# Sequence changes in a minibinder against an SsgA family regulator

The target was an SsgA family sporulation/cell division regulator from Streptomyces.

Target sequence: MEHLVDAEILMDFLADDLEYPIPVRMLYHGCDPLAVRLTFALPGDTPVTWYVARELLLEGLLRPAGEGDVRVLPAQSRHPDAVLIHIRVCEEEALFRSSAPPLLAFLDRTGMVVPVGREDLHPCFQEHLDDELDAIIRTSL

Starting binder sequence: MDKYEFFERLYETLKKKKNESYYRVVLYYVVSVILHALNGKKVGEGDVERSIRLIKTMLSADKAKESKEFLRTILKELEEIYEEIQSQ

Co-folded model of the target and the binder:
């Protein structure tokens, strides 16, 4: 049974007046079924990894979605079939533009590993969840 | 501990290491939605609905009693926020 979806696409990194094509590796593991790992290969820096909720990416393809540090929304008419990803780090903001079709194809493949809405049924997820929640509880309360 | 203090403490814990695991990313998102609502800021119905689904998914998978009680506390607040949005 396949547990992993791994793809790499080019996104436009939007900085001031400039646009840079950058590789973004997208990784999804069925044992961590709620989120996608995005690794941004920024020029002149070590790659930066962000976990983004799978459901946030799916909703952002249709309408603006997000809270906290990550927002995802359809691009305006100038870039049809594109999606914007905003990532806020402290007082800085990074903006990326992805073509929607390869992002959607990746998300469809993740659905073959763990169907959306059925994440609770994956036995690997059940094994990891209790330990992670216990750690969060102990350090918060 | 009052409701606001509970979620504020949780938010600060998650914020420190939000990118260390996907559970932290998901909970950070959910708690951010709750704090916006508790601070009287406008929150989207879609964001509340998604937060509810994410927490229910965790509740269905989680087997530990303390963890379930923790998640139920979060879910209760989300459902109250959702009802408030729908009453407007």
């Amino acid at each position: 049974m396949e547990h992993l979806v791994d793809a790499e696409i080019l996104m436009d990194f939007l900085a001031d007046d400039l646009e840079y094509p950058i590789p973004v590796r997208m990784l999804y593991h069925g044992c961590d079924p709620l989120a996608v790992r995005l690794t941004f290969a920024l020029p002149g820096d070590t790659p930066v990894t962000w976990y983004v909720a799978r459901e946030l990416l799916l909703e952002g393809l249709l309408r603006p979605a997000g809270e906290g540090d990550v927002r995802v929304l359809p691009a305006q008419s100038r870039h049809p079939d594109a999606v914007l990803i905003h990532i806020r780090v402290c007082e800085e903001e990074a903006l990326f533009r992805s073509s929607a079709p390869p992002l959607l194809a990746f998300l469809d493949r993740t659905g073959m590993v763990v169907p959306v809405g059925r994440e609770d049924l994956h036995p690997c997820f059940q094994e990891h969840l209790d330990d992670e929640l216990d750690a969060i509880i102990r350090t918060s309360l | 501990m009052d409701k606001y203090e509970f979620f504020e403490r949780l938010y600060e814990t998650l914020k420190k290491k939000k990118n260390e695991s996907y559970y932290r990313v998901v909970l950070y998102y959910v708690v951010s939605v709750i704090l916006h609502a508790l601070n009287g800021k406008k929150v989207g119905e879609g964001d509340v609905e998604r937060s509810i689904r994410l927490i229910k998914t965790m509740l269905s998978a989680d087997k530990a009693k303390e963890s379930k009680e923790f998640l139920r506390t979060i879910l209760k607040e989300l459902e109250e926020i959702y009802e408030e949005i729908q009453s407007q």

None of these binders was made or assayed, and all structures and binding outcomes are computed predictions.

## Round 1: Leu14Phe

Binding was modelled for Leu14Phe, which hurt it severely, so the starting design remained the parent sequence. Leu14, in the binder's first helix, had rested against target Ile136. The variant could not be placed reliably on the target, suggesting that a rigid aromatic ring was too bulky for this aliphatic contact.

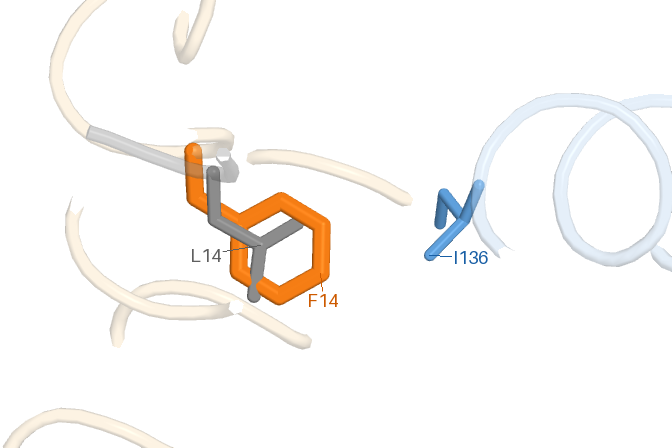
Leu14Phe, with the old side chain in gray, the new one in orange and target Ile136 in blue. Dashes in these pictures mark polar contacts in a single prediction; the description keeps to bonds found in a majority of the models.

## Round 2: Ala61Glu

The change was Ala61Glu, and the predicted hold on the target was far looser. Ala61, in the binder's third helix, had sat against target Asp120 and Phe125. No dependable complex emerged with glutamate, which probably crowded this site while bringing a negative charge close to the aspartate.

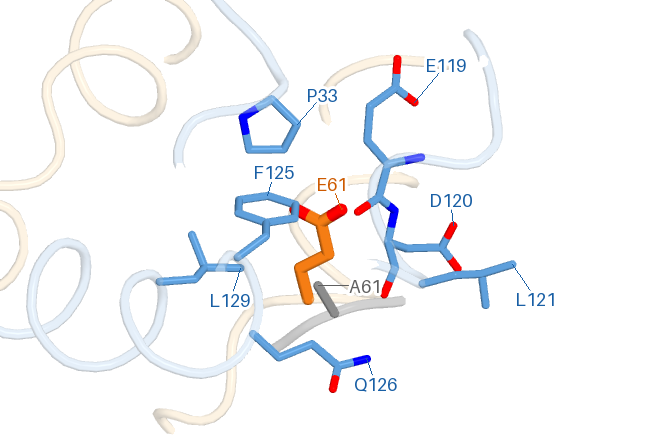
Ala61Glu overlaid on the parent sequence's pose, with target residues including Glu119, Asp120 and Phe125.

## Round 3: Tyr22Gly

With Tyr22Gly in place, the parent sequence was predicted to be outperformed by a wide margin, and the change was carried forward. Tyr22, in the binder's second helix, had contacted target Asp32, Leu34, Ala35 and Tyr51. After the change, the backbones of binder Gly22 and Tyr23 hydrogen-bonded to target Asp32, and binder Asn19 bonded to the backbone of target Tyr51. Despite its contacts, the ring had apparently kept the binder's main chain from approaching closely.

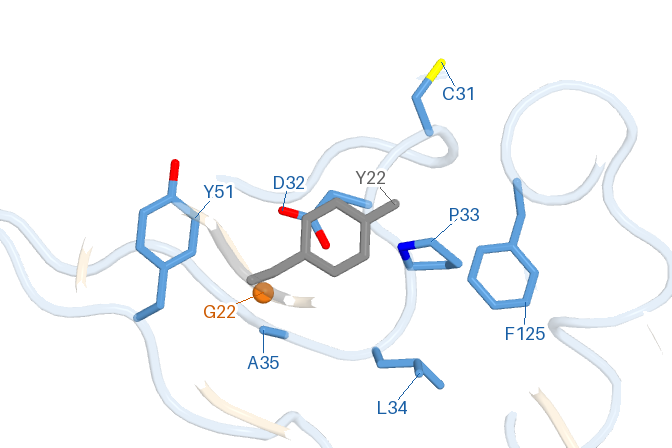
Tyr22Gly, with target residues including Asp32, Leu34, Ala35 and Tyr51.

## Round 4: Leu10Ser

Carrying Leu10Ser, the binder was impaired in predicted binding relative to the parent sequence. Leu10, in its first helix, had grazed target Ile136 and Ser140, whereas serine reached only Ser140. Binder Thr13 and Tyr23 gained some packing but lost hydrogen bonds to target Thr139 and Asp32, respectively. The leucine may have helped seat the helix in a way that a small polar residue could not.

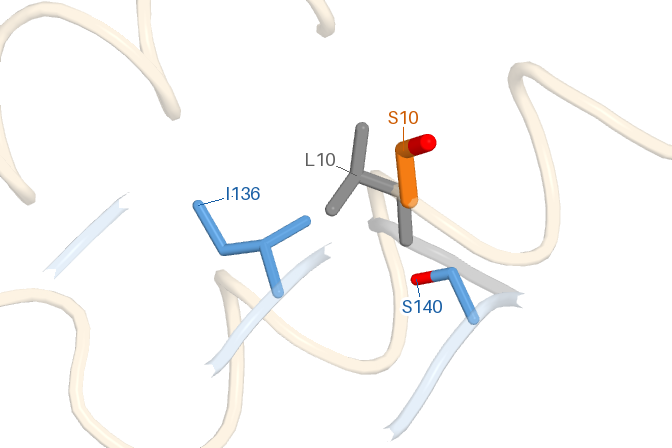
Leu10Ser beside target Ile136 and Ser140.

## Round 5: Leu10Phe

The predicted result of Leu10Phe was much poorer binding. The leucine's light contacts with target Ile136 and Ser140 gave way to a model with no trustworthy binding arrangement. Taken with the serine result, this suggested that binder position 10 suited a medium-sized aliphatic side chain.

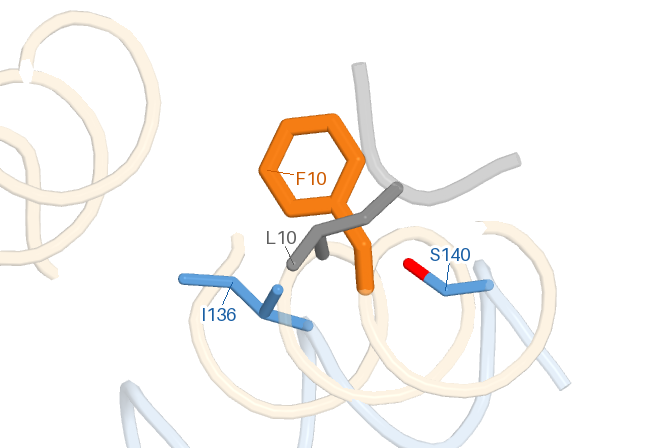
Leu10Phe superimposed on the parent sequence's pose, near target Ile136 and Ser140.

## Round 6: Val25Met

Binding was computed for Val25Met, which neither helped nor hurt it appreciably and was not retained. Val25, in the binder's second helix, had leaned on target Tyr51, and methionine extended this contact to Trp50. Losses elsewhere, including the hydrogen bond from binder Asn19 to the backbone of target Thr49, may have offset the added packing.

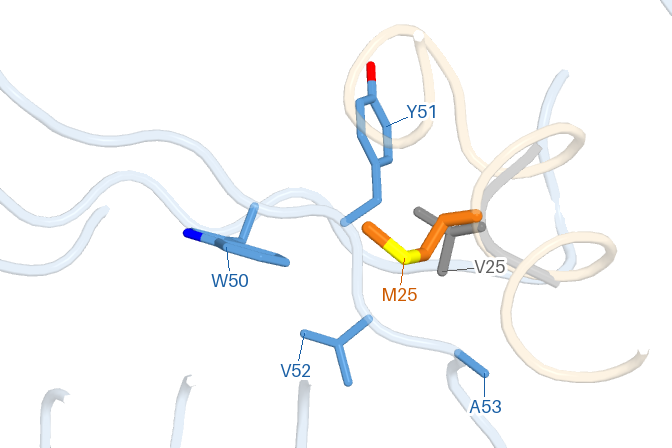
Val25Met with target Trp50, Tyr51, Val52 and Ala53.

## Round 7: Asn19Asp

With Asn19Asp, the parent sequence was roughly matched in predicted binding and stayed in place. Asn19, in a binder loop, had touched target Trp50 and hydrogen-bonded to the backbones of Thr49 and Tyr51. Aspartate only brushed Tyr51. Neighboring contacts also rearranged, and a new hydrogen bond between binder Ser21 and target Glu132 may have helped compensate.

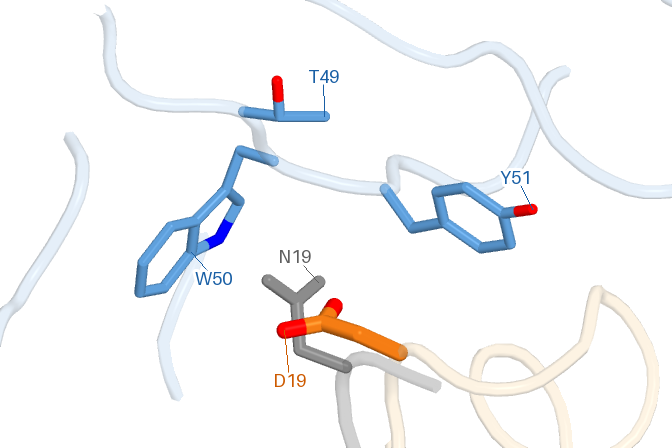
Asn19Asp alongside target Thr49, Trp50 and Tyr51.

## Round 8: Ser67Thr

Bearing Ser67Thr, the binder was predicted to be greatly impaired relative to the parent sequence. Ser67, in its fourth helix, had lain against target Leu133, but the variant's placement was too uncertain to assign contacts. Threonine keeps the hydroxyl and adds a methyl branch near the backbone, for which there may have been no room.

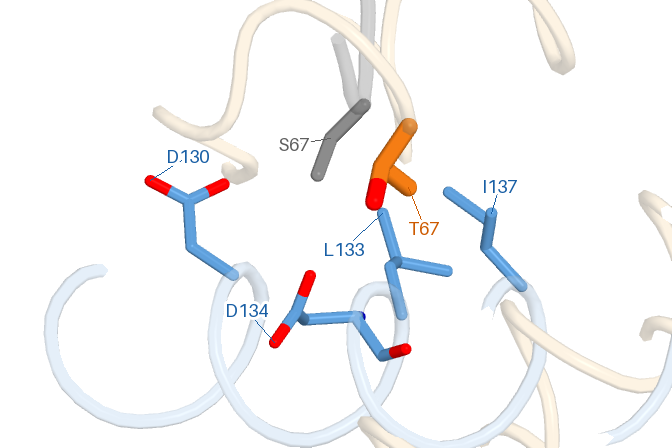
Ser67Thr laid over the parent sequence's pose, with target Asp130, Leu133, Asp134 and Ile137.

## Round 9: Asp62Ala

The predicted result of Asp62Ala was improved binding, and this variant became the parent sequence. Asp62, in the loop after the binder's third helix, had been close to the similarly charged target Asp130. Alanine made only glancing contact with target Leu129 and Asp130, so relief of charge repulsion was a likely explanation. Binder Phe70 also gained packing against target Leu141.

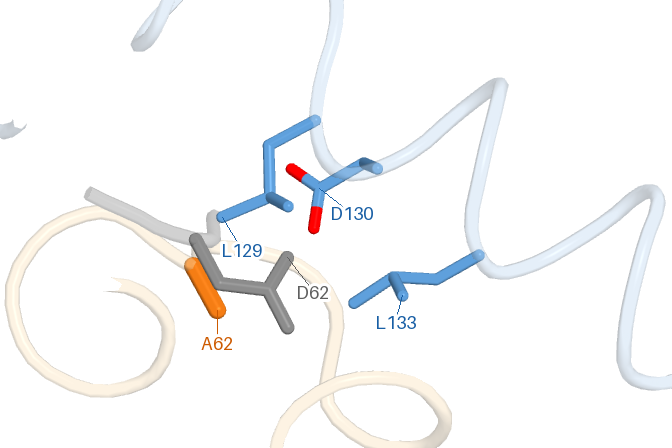
Asp62Ala near target Leu129, Asp130 and Leu133.

## Round 10: Arg9Lys

Binding was modelled for Arg9Lys, which made little difference and was set aside. Arg9, in the binder's first helix, had skimmed target Ser140 and Leu141, and lysine skimmed only Ser140. The swap preserved the positive charge at a peripheral position, which probably explained the tolerance.

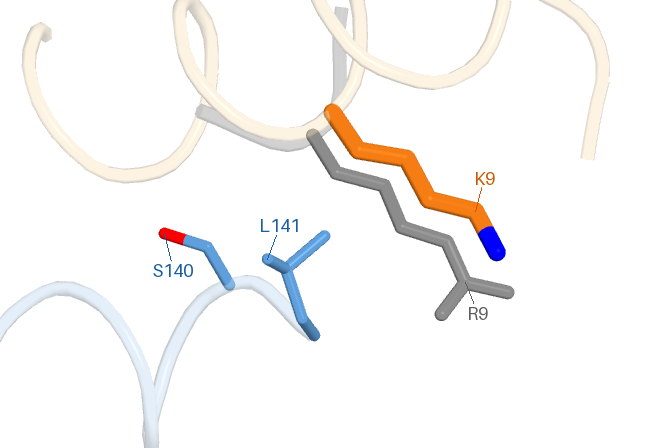
Arg9Lys next to target Ser140 and Leu141.

## Round 11: Asn19Ile and Ala61Leu

The changes were Asn19Ile and Ala61Leu, and the expected hold on the target was much looser. In the binder's loop, Ile19 gave up the contact with target Trp50 and only grazed Tyr51, while neighboring binder Lys18 lost its salt bridge to target Asp69. Binder Leu61 kept the contacts with target Asp120 and Phe125 and added Gln126. Crowding at position 61 would agree with the Ala61Glu result, but neither change in this pair was examined alone.

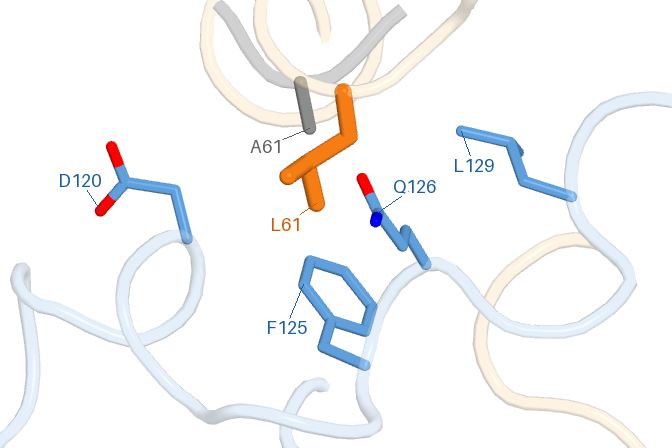
Ala61Leu with target Asp120, Phe125, Gln126 and Leu129.

## Round 12: Tyr23Leu and Val25Ala

With Tyr23Leu and Val25Ala in the binder's second helix, the parent sequence was predicted to be outperformed, and both changes were kept. Tyr23 had contacted target Phe125, Leu129 and Glu132. Leucine exchanged Phe125 for Leu133 and made a backbone hydrogen bond to target Asp32. Binder Ala25 preserved the valine's contact with target Tyr51, and binder Val26 now met target Ala53. Smaller side chains may have let the helix settle more snugly, although their contributions could not be separated.

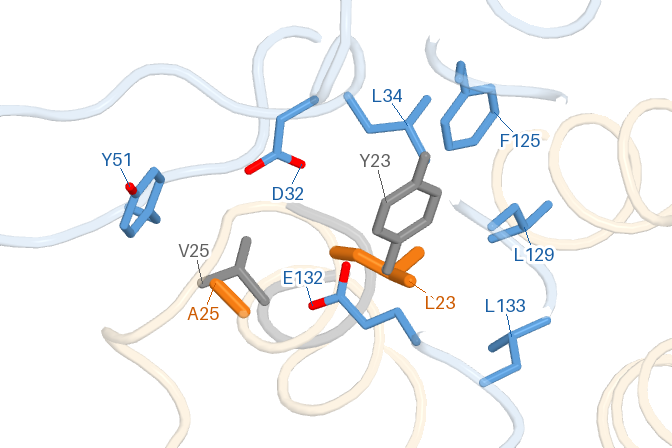
Tyr23Leu and Val25Ala, with target residues including Asp32, Tyr51, Leu129, Glu132 and Leu133.

## Round 13: Glu20Thr

Carrying Glu20Thr, the binder was essentially unchanged in predicted binding, and the parent sequence stood. Both side chains at this loop position made only marginal contact with target Tyr51, so neither length nor charge appeared to matter much.

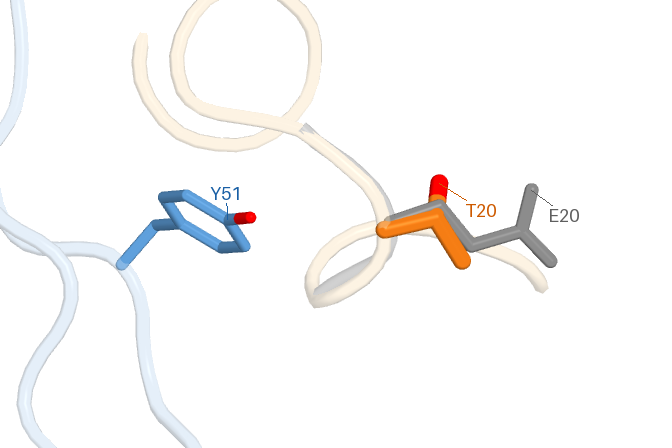
Glu20Thr beside target Tyr51.

## Round 14: Ser32Tyr

The prediction for Ser32Tyr was that binding would be largely unaffected, and serine was retained. Ser32, in the binder's second helix, had just reached target Gly68, whereas tyrosine lay against Glu67 and Gly68. Binder His36 lost its hydrogen bond to target Glu67, and binder Tyr29 its contact with target Gly66. The ring seemed to trade existing interactions for new ones on the same target loop.

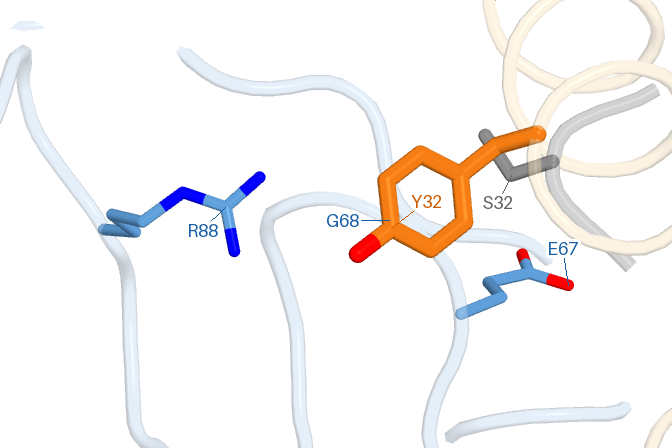
Ser32Tyr with target Glu67, Gly68 and Arg88.

## Round 15: His36Asn

Binding was computed for His36Asn, which left it about level and was not adopted. His36, in the binder's second helix, had both rested on and hydrogen-bonded to target Glu67. Asparagine kept only the hydrogen bond, suggesting that the ring's packing added little.

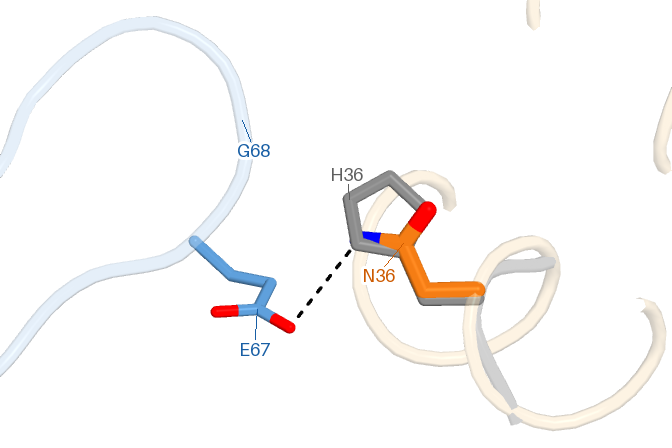
His36Asn near target Glu67 and Gly68.

## Round 16: Arg24Ser

The change was Arg24Ser, and the modelled hold on the target was neither clearly tighter nor looser, so arginine stayed. Arg24, in the binder's second helix, had formed a salt bridge with target Glu132 and lain along Ile136. Serine kept only a faint contact with Ile136, against which binder Lys17 now packed. The salt bridge appeared dispensable, as ion pairs exposed to water often are.

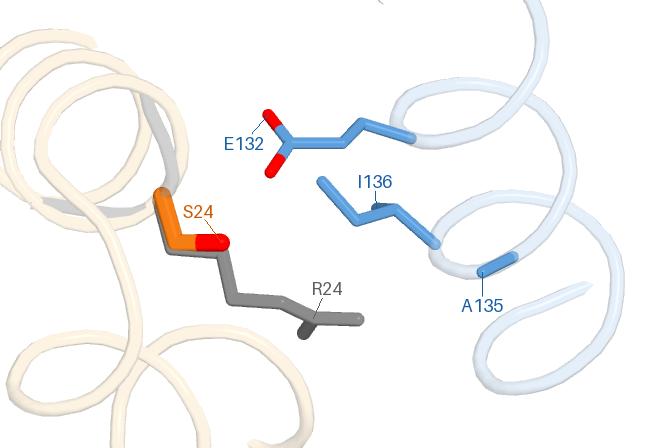
Arg24Ser with target Glu132, Ala135 and Ile136.

## Round 17: Ala64Ser

With Ala64Ser, the parent sequence was about equalled in predicted binding and was not replaced. Both residues at this binder loop position touched target Asp130 and hydrogen-bonded to it through their backbone. That bond required no side-chain hydroxyl, which may be why adding one had little effect.

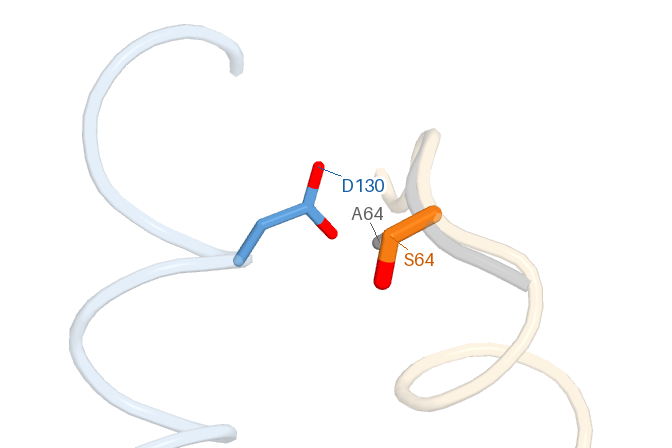
Ala64Ser next to target Asp130.

## Round 18: Thr57Arg

Bearing Thr57Arg, the binder was predicted to bind about as well as the parent sequence, which was kept. Thr57, in the binder's third helix, had contacted target Glu119 and Asp120. Arginine instead formed salt bridges with target Glu55 and Glu119 and touched Gly117. The contacts alone did not explain the lack of improvement, though desolvating and ordering a long charged side chain can be costly.

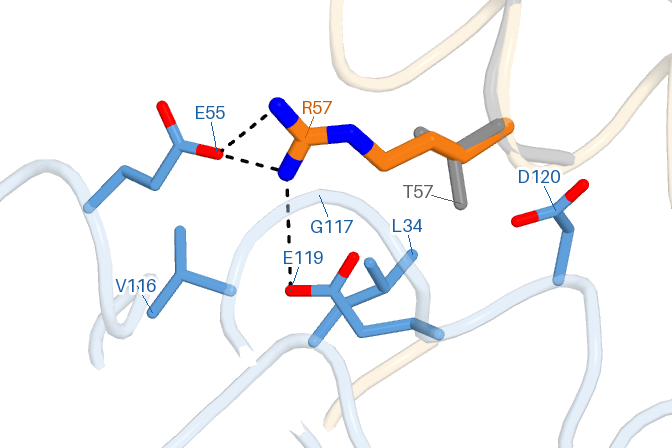
Thr57Arg, with target residues including Glu55, Gly117, Glu119 and Asp120.

## The design with Tyr22Gly, Tyr23Leu, Val25Ala and Asp62Ala

The best design overall came from round 12 and combined Tyr22Gly, Tyr23Leu, Val25Ala and Asp62Ala. It was predicted to bind far better than the starting design, and its interface was modelled with confidence.

Final binder sequence: MDKYEFFERLYETLKKKKNESGLRAVLYYVVSVILHALNGKKVGEGDVERSIRLIKTMLSAAKAKESKEFLRTILKELEEIYEEIQSQ

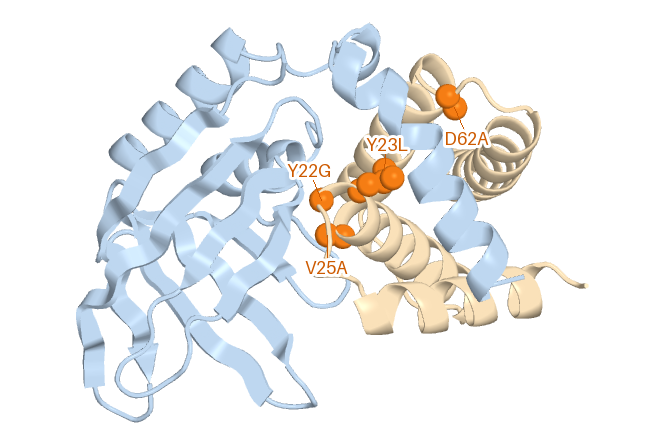
The final complex, with the target in pale blue, the binder in pale orange and side chains that differ from the start as orange spheres.

## What the predictions favored for this target

The predictions favored a close approach of the binder's second helix to target Asp32 and Tyr51. Glycine at binder position 22 gave the largest gain, apparently by permitting backbone hydrogen bonds to Asp32, and Leu23 with Ala25 was favored as a pair. Hydrophobic binder residues Leu14, Leu23, Phe70 and Leu71 covered the target's helical face at Leu129, Leu133, Ile136 and Ile137. Binder Lys18, Arg50 and Arg53 paired with target Asp69, Glu59 and Glu55, respectively, although these positions were never varied.

The models preferred leucine at binder positions 10 and 14, small residues at 61 and 67, and neutral alanine at 62. They argued against phenylalanine at 10 or 14, serine at 10, extra bulk at 22, 61 or 67, and acidic side chains facing target Asp120 or Asp130. Larger side chains that added contacts at binder positions 25, 32 and 57 brought no predicted benefit. In this series, the target appeared to reward the removal of crowding and charge repulsion more than the addition of side-chain contacts.